# Side-chain requirements for a minibinder against a bacterial cupin domain

The site on this bacterial cupin type-2 domain-containing protein posed a problem of mixed chemistry: nonpolar side chains lay among charged residues and exposed backbone. A binder had to cover that surface while compensating the polar groups it stripped of water. All structures and binding effects described here were computed, and none was measured.

Target sequence: MHVVRFTEAPAYTAAGHHDMAMVRLQGREAGPSSDLWAGVSVIAPGGGTTLSASAPEKIYVVLDGTLSISNGEHEVAIGRWDSCRIAGGEERRLVNRTSSPVTVLLVMPLSGDERVPPQVG

Starting minibinder, 91 residues: SEAERRARAYREYLRQLRRLAEKYERRADEARKLEGEEKQRALGRVGGKMFAAYMEISDQIEYPEDRLLFAREYEKVNKRLERGQKGSPDN

The predicted pose of the binder on its target:
């Protein structure tokens, strides 16, 4: 069992992200994980990402506010507790089109060299 | 009045944010004197503490317009704190 207190969650940055702040909750800089990493982001009004894809799938859960998500063909606005899956290789763009900050949880698979082998039970 | 109480509360929140920002900007300057992984861990810790402090204060702000202004002030601080981080590929 590995606990990360929110005050100890390390900040990170990522390419293609603007006007948003991000912390890792589990995995990568935040500690060991076998399969997944999780992070929380706060997206300022007008902030978000470029339209881009990654090989792993993504799951976004909106924790506060309303976030616009696009895959380049369709755009939807999702609010608190709504969630969105982006398929591996599917493009996505995040945009905060509101006048209030948006808080979003992201969960993604770790890549192979980032994984910590599961402990044998 | 409500307007006076609102303005006073916002000024107090902003003062608290600026005091924390000054502290963490100094710690970030110290962290940038380190090298490699040690620097990256130190910058991550500083940024994370400021992020958590921002979130805690922001939750107390009642009015959407004040929350917007506060978020913009935090964005400026966060950009300064991020300087020197290696960064990750796009996710």
């Amino acid at each position: 069992m590995h606990v990360v207190r929110f005050t100890e969650a390390p900040a990170y940055t990522a390419a293609g992200h603007h006007d948003m702040a991000m912390v890792r909750l589990q995995g990568r800089e935040a500690g060991p994980s076998s399969d997944l990493w999780a992070g929380v982001s706060v997206i300022a009004p007008g902030g978000g990402t470029t339209l881009s894809a990654s090989a792993p799938e993504k799951i976004y859960v909106v924790l506060d506010g309303t976030l616009s998500i696009s895959n380049g063909e369709h755009e939807v606005a999702i609010g608190r507790w709504d969630s969105c899956r982006i398929a591996g290789g599917e493009e996505r763009r995040l945009v905060n089109r509101t006048s209030s900050p948006v808080t979003v949880l992201l969960v993604m698979p770790l890549s192979g060299d980032e994984r910590v082998p599961p402990q044998v039970g | 009045s409500e307007a006076e109480r609102r303005a006073r509360a916002y000024r107090e929140y902003l003062r608290q944010l600026r005091r924390l920002a000054e502290k963490y900007e100094r710690r970030a300057d110290e962290a940038r004197k380190l090298e490699g992984e040690e620097k990256q861990r130190a910058l991550g810790r500083v940024g994370g503490k400021m992020f958590a402090a921002y979130m805690e204060i922001s939750d107390q702000i009642e009015y959407p317009e004040d929350r917007l202004l506060f978020a913009r002030e935090y964005e400026k601080v966060n950009k300064r704190l991020e300087r020197g981080q290696k960064g990750s590929p796009d996710n």

Each candidate carried one mutation and was compared with the parent, the best design up to that point. Residues belong to the binder unless marked as the target's.

## 1. D90E

D90, in the C-terminal loop, formed a salt bridge with target R92, hydrogen-bonded to target S52 and touched target A15. With glutamate, computed binding went down. E90 instead met target P56 and made a backbone hydrogen bond with target R28. The extra methylene probably moved the carboxylate out of register with its partners.

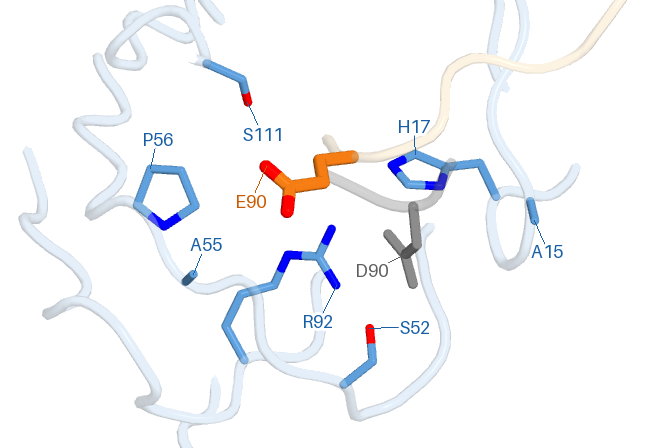
D90E is shown near target A15, S52, P56 and R92, with the old side chain gray, the new one orange and target residues blue. These views use one predicted model apiece and draw its polar contacts as dashes; a bond that most other predictions lack is treated as absent in the text.

## 2. F51V

F51, in helix 2, lay against target F6 and the strand residues A21 to V23 and V40 to V42. The valine candidate was predicted to bind far more weakly, and no reliable complex was obtained. A short, branched side chain probably could not span the patch that the ring had covered.

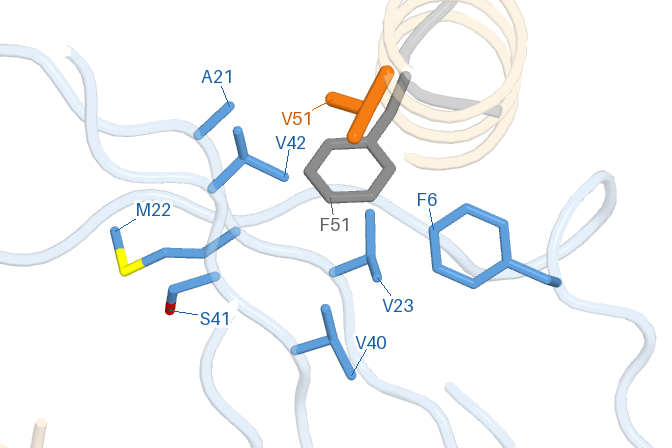
F51V is shown with target F6, A21 to V23 and V40 to V42.

## 3. G44S

G44, in helix 2, shared a backbone-to-backbone hydrogen bond with target A11. Predicted affinity was much lower with serine, and the binder could not be placed with confidence. The close approach of the two main chains may have left no room for a side chain.

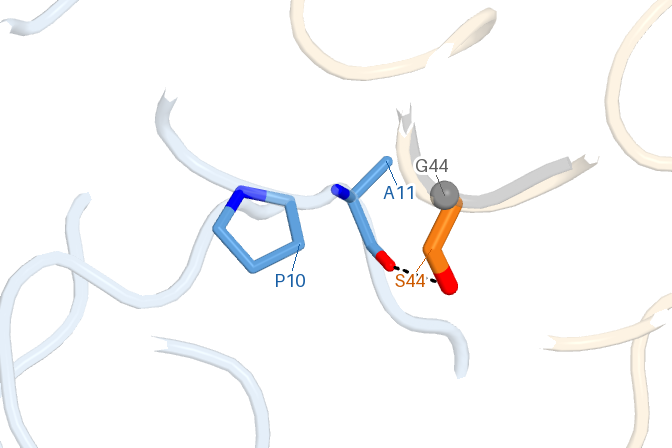
G44S is shown beside target P10 and A11.

## 4. R67V

R67, in helix 3, rested against target P101. Valine was predicted to be severely damaging and left the binding mode uncertain. That modest contact did not explain so large an effect, although valine's shorter reach and poorer helix propensity may have contributed.

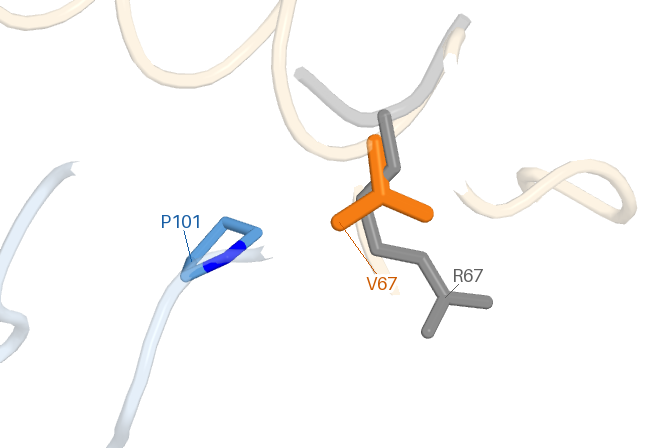
R67V is overlaid on the parent's pose, next to target P101.

## 5. G44A

Alanine added a methyl group where G44 bonded to the backbone of target A11. Computed binding went down sharply, and no dependable pose emerged. Together with the serine result, this suggested that the obstacle was bulk, whether polar or nonpolar.

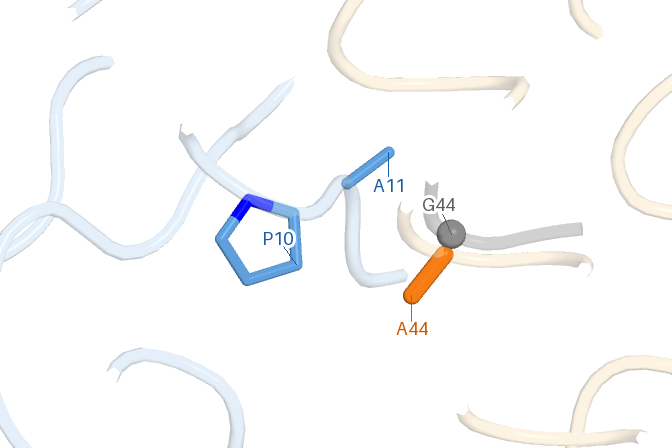
G44A is shown beside target P10 and A11.

## 6. E82M

E82, in helix 3, touched target T13. The methionine candidate was predicted to bind more tightly and became the parent. M82 reached target A11 as well as T13. Elsewhere, Y54 met target V42 and E75 bonded to the backbone of target M20, while S88 lost contact with target A14 and A15. A flexible, uncharged chain probably suited the methyl groups of this loop better than a carboxylate, which is costly to desolvate.

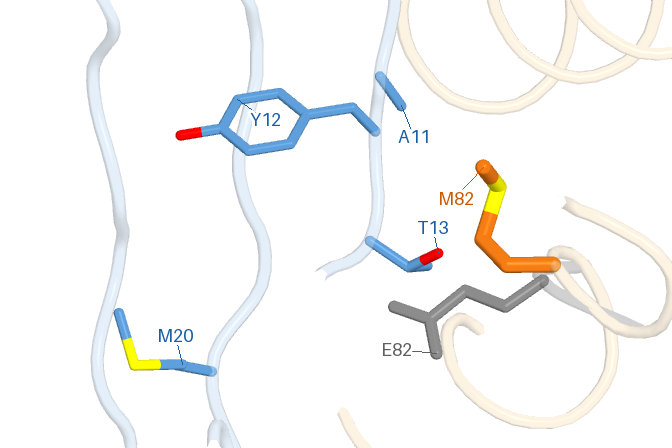
E82M is shown with target A11, Y12, T13 and M20.

## 7. F51Y

Tyrosine added a hydroxyl to the F51 ring, which sat among target F6, A21 to V23, V40 and V42. Predicted affinity was far lower, and the complex could not be modelled reliably. The hydroxyl may have been crowded, or buried without a hydrogen-bonding partner.

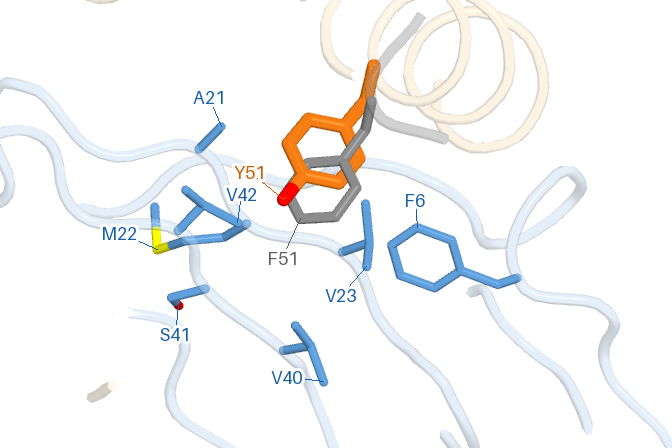
F51Y is shown with target F6, A21 to V23 and V40 to V42.

## 8. M82R

Arginine replaced M82, which contacted target A11 and T13. Computed binding went down steeply. R82 retained only target T13, and E75 lost its hold on target M20. Since methionine outperformed both glutamate and arginine, the position appeared to favor a nonpolar chain over either charge.

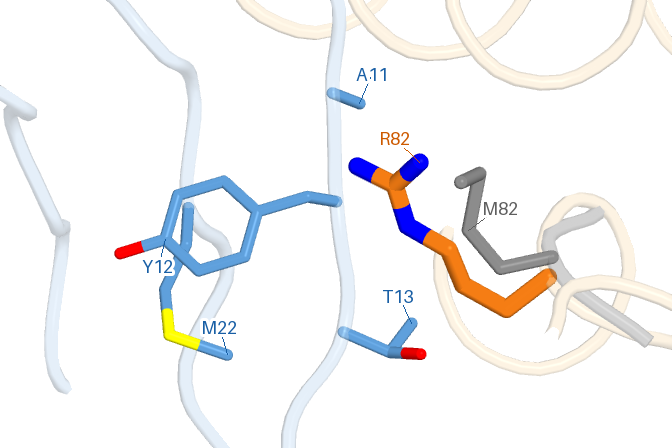
M82R is shown with target A11, Y12, T13 and M22.

## 9. Y74F

This mutation removed the hydroxyl from Y74, a helix 3 residue lying against target A21. It was predicted to be tolerated, without clear gain, and was not kept. F74 made the same contact, suggesting that the hydroxyl contributed little.

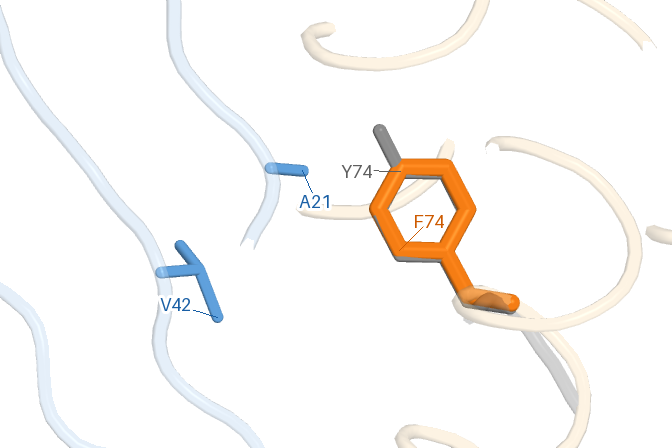
Y74F is shown with target A21 and V42.

## 10. G87D

G87, in the C-terminal loop, only grazed target T13 and A14. Aspartate was predicted to be advantageous and was carried forward. D87 hydrogen-bonded to target T13 and lay along target T13 to A15, while Q85 rearranged its contacts nearby. A side chain here probably added contact surface and may also have restrained a flexible loop.

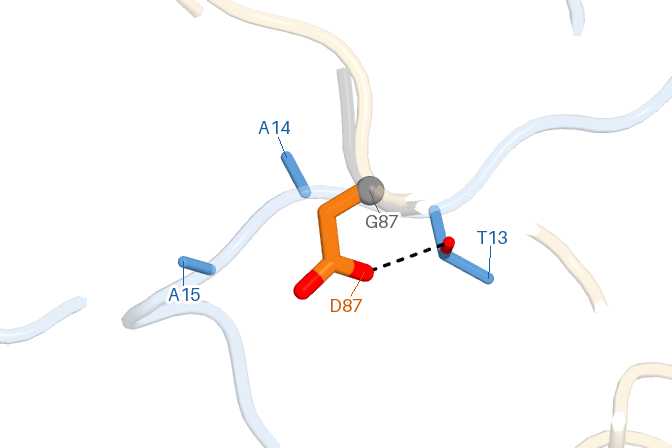
G87D is shown with target T13, A14 and A15.

## 11. L68G

L68, in helix 3, leaned on target P45 and S99. With glycine, computed binding went up, and this candidate became the parent. G68 itself hardly reached the target, but A71 gained contacts with target A44 and P101, and R72 with target A44. F51 and Q85 gave up some contacts. Although glycine usually destabilizes a helix, removing the leucine may have let this one settle closer to the target.

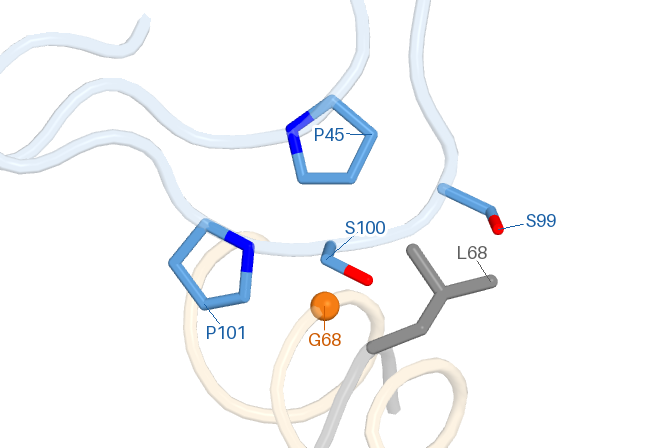
L68G is shown with target P45 and S99 to P101.

## 12. E37P

E37, near the start of helix 2, had no persistent contact with the target. Predicted affinity was essentially unchanged with proline, and the parent was retained. P37 also formed no lasting contact. Proline is often accommodated in the first turn of a helix, which may explain the absence of a penalty.

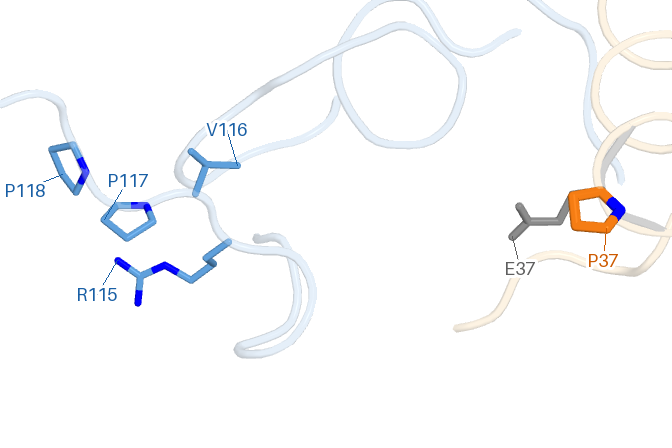
E37P is shown with target R115 to P118.

## 13. E35L

E35 lay in the loop before helix 2, without a stable target partner. The leucine candidate was predicted to bind about as tightly as the parent and was not adopted. L35 found no partner either. New contacts of F51 with target M22 and N78 with target A21, alongside the loss of that between R72 and target A44, brought no evident net benefit.

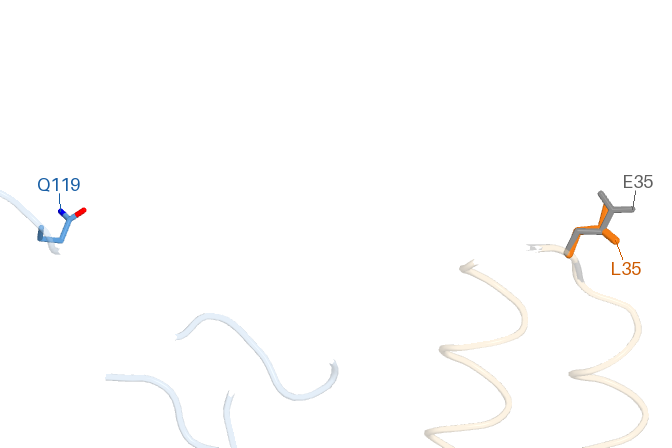
E35L is shown with target Q119.

## 14. E37I

Isoleucine put a branched hydrocarbon in place of E37, which did not engage the target steadily. Computed binding stayed level, so glutamate remained. I37 was likewise unengaged, and the shifts elsewhere matched those seen with E35L, suggesting that they were not specific to either mutation.

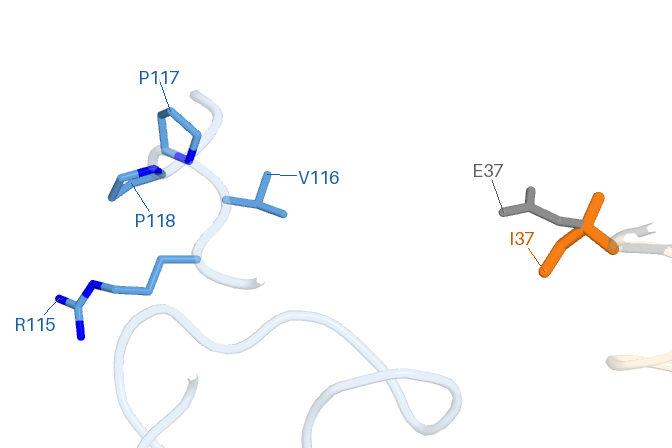
E37I is shown with target R115 to P118.

## 15. E37L

Leucine, a good helix former, replaced the same unengaged E37. The mutation was predicted to be tolerated but did not displace the parent. L37 made no sustained contact. The similar results for glutamate, proline, isoleucine and leucine implied that this position lay outside the working interface.

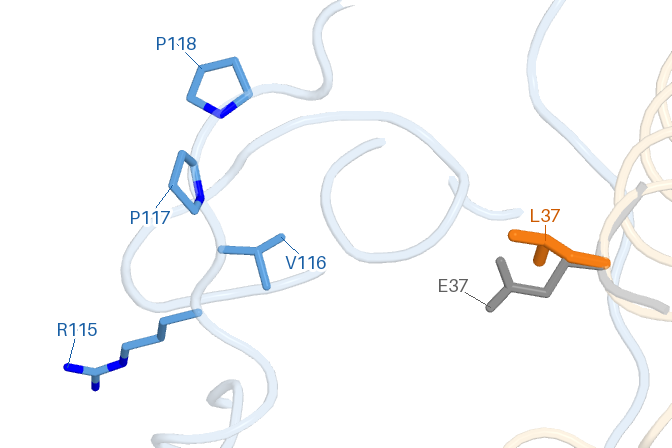
E37L is shown with target R115 to P118.

## 16. E75S

E75, in helix 3, ran along target D19 to A21 and hydrogen-bonded to the backbone of target M20 and A21. Serine left predicted affinity about the same and was not kept. S75 touched target D19 and bonded to its backbone, while N78 reached target A21. These contacts, and relief of repulsion from the target aspartate, may have offset what was lost.

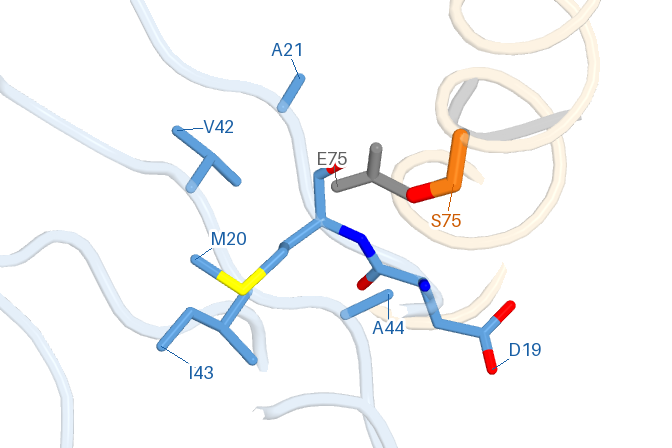
E75S is shown with target D19 to A21 and V42 to A44.

## 17. D87E

This mutation lengthened D87, which hydrogen-bonded to target T13 and covered target T13 to A15. Computed binding scarcely moved, and aspartate stayed. E87 kept target A14 and A15 but lost T13, while Q85 gained a bond to the backbone of target A11. The aspartate's hydrogen bond therefore seemed dispensable or replaceable.

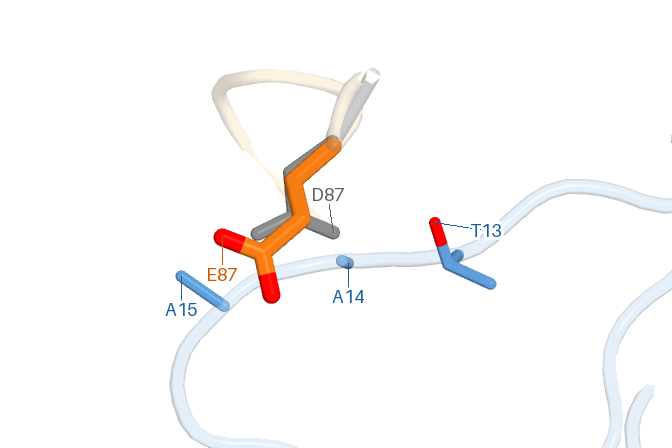
D87E is shown with target T13, A14 and A15.

## 18. R72A

R72, in helix 3, contacted target A44 and P45 and hydrogen-bonded to the backbone of the latter. Truncation to alanine was predicted to be tolerated, with no clear advantage, and the parent stood. A72 merely brushed target A44, so the arginine's contacts probably supplied little net binding energy.

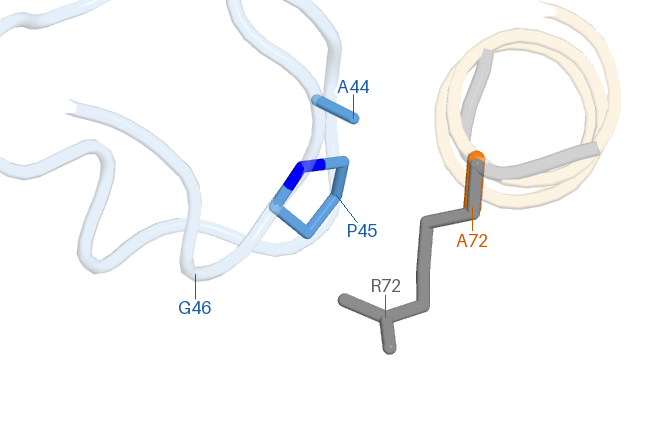
R72A is shown with target A44, P45 and G46.

## The final design and what the target favored

The best design was candidate 11, carrying L68G + E82M + G87D. It was predicted to bind far more tightly than the starting minibinder, and its interface was modelled with confidence.

Final sequence: SEAERRARAYREYLRQLRRLAEKYERRADEARKLEGEEKQRALGRVGGKMFAAYMEISDQIEYPEDRGLFAREYEKVNKRLMRGQKDSPDN

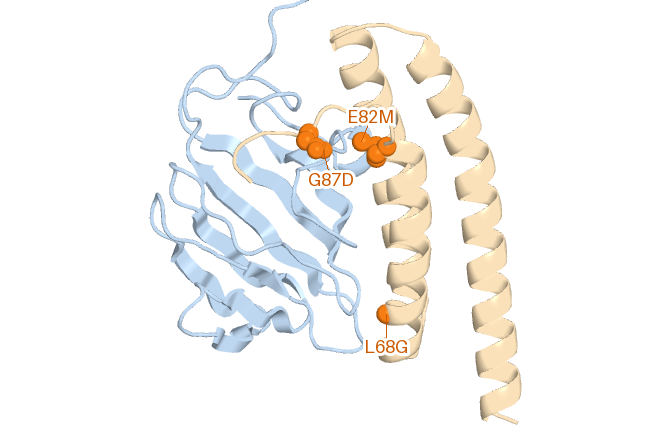
The final complex is shown with the target pale blue, the binder pale orange and the side chains that differ from the start as orange spheres.

The predictions favored an interface built on F51 and G44 in helix 2: an unsubstituted aromatic ring against target F6, A21, V23 and V42, and no side chain where the backbone met target A11. In helix 3, they favored nonpolar methionine at position 82 against target A11 to T13, arginine over valine at 67, and glycine over leucine at 68. In the C-terminal loop, either acidic residue served at position 87 beside target A14 and A15, whereas position 90 preferred aspartate to glutamate. S88 and N91 also hydrogen-bonded to the target in the model, but their importance was not tested.

Positions 35, 37, 72, 74 and 75 accepted the mutations tried without predicted gain. The changes that the predictions most strongly disfavored were shrinking or hydroxylating F51, adding even a small side chain at 44, and placing valine at 67 or arginine at 82.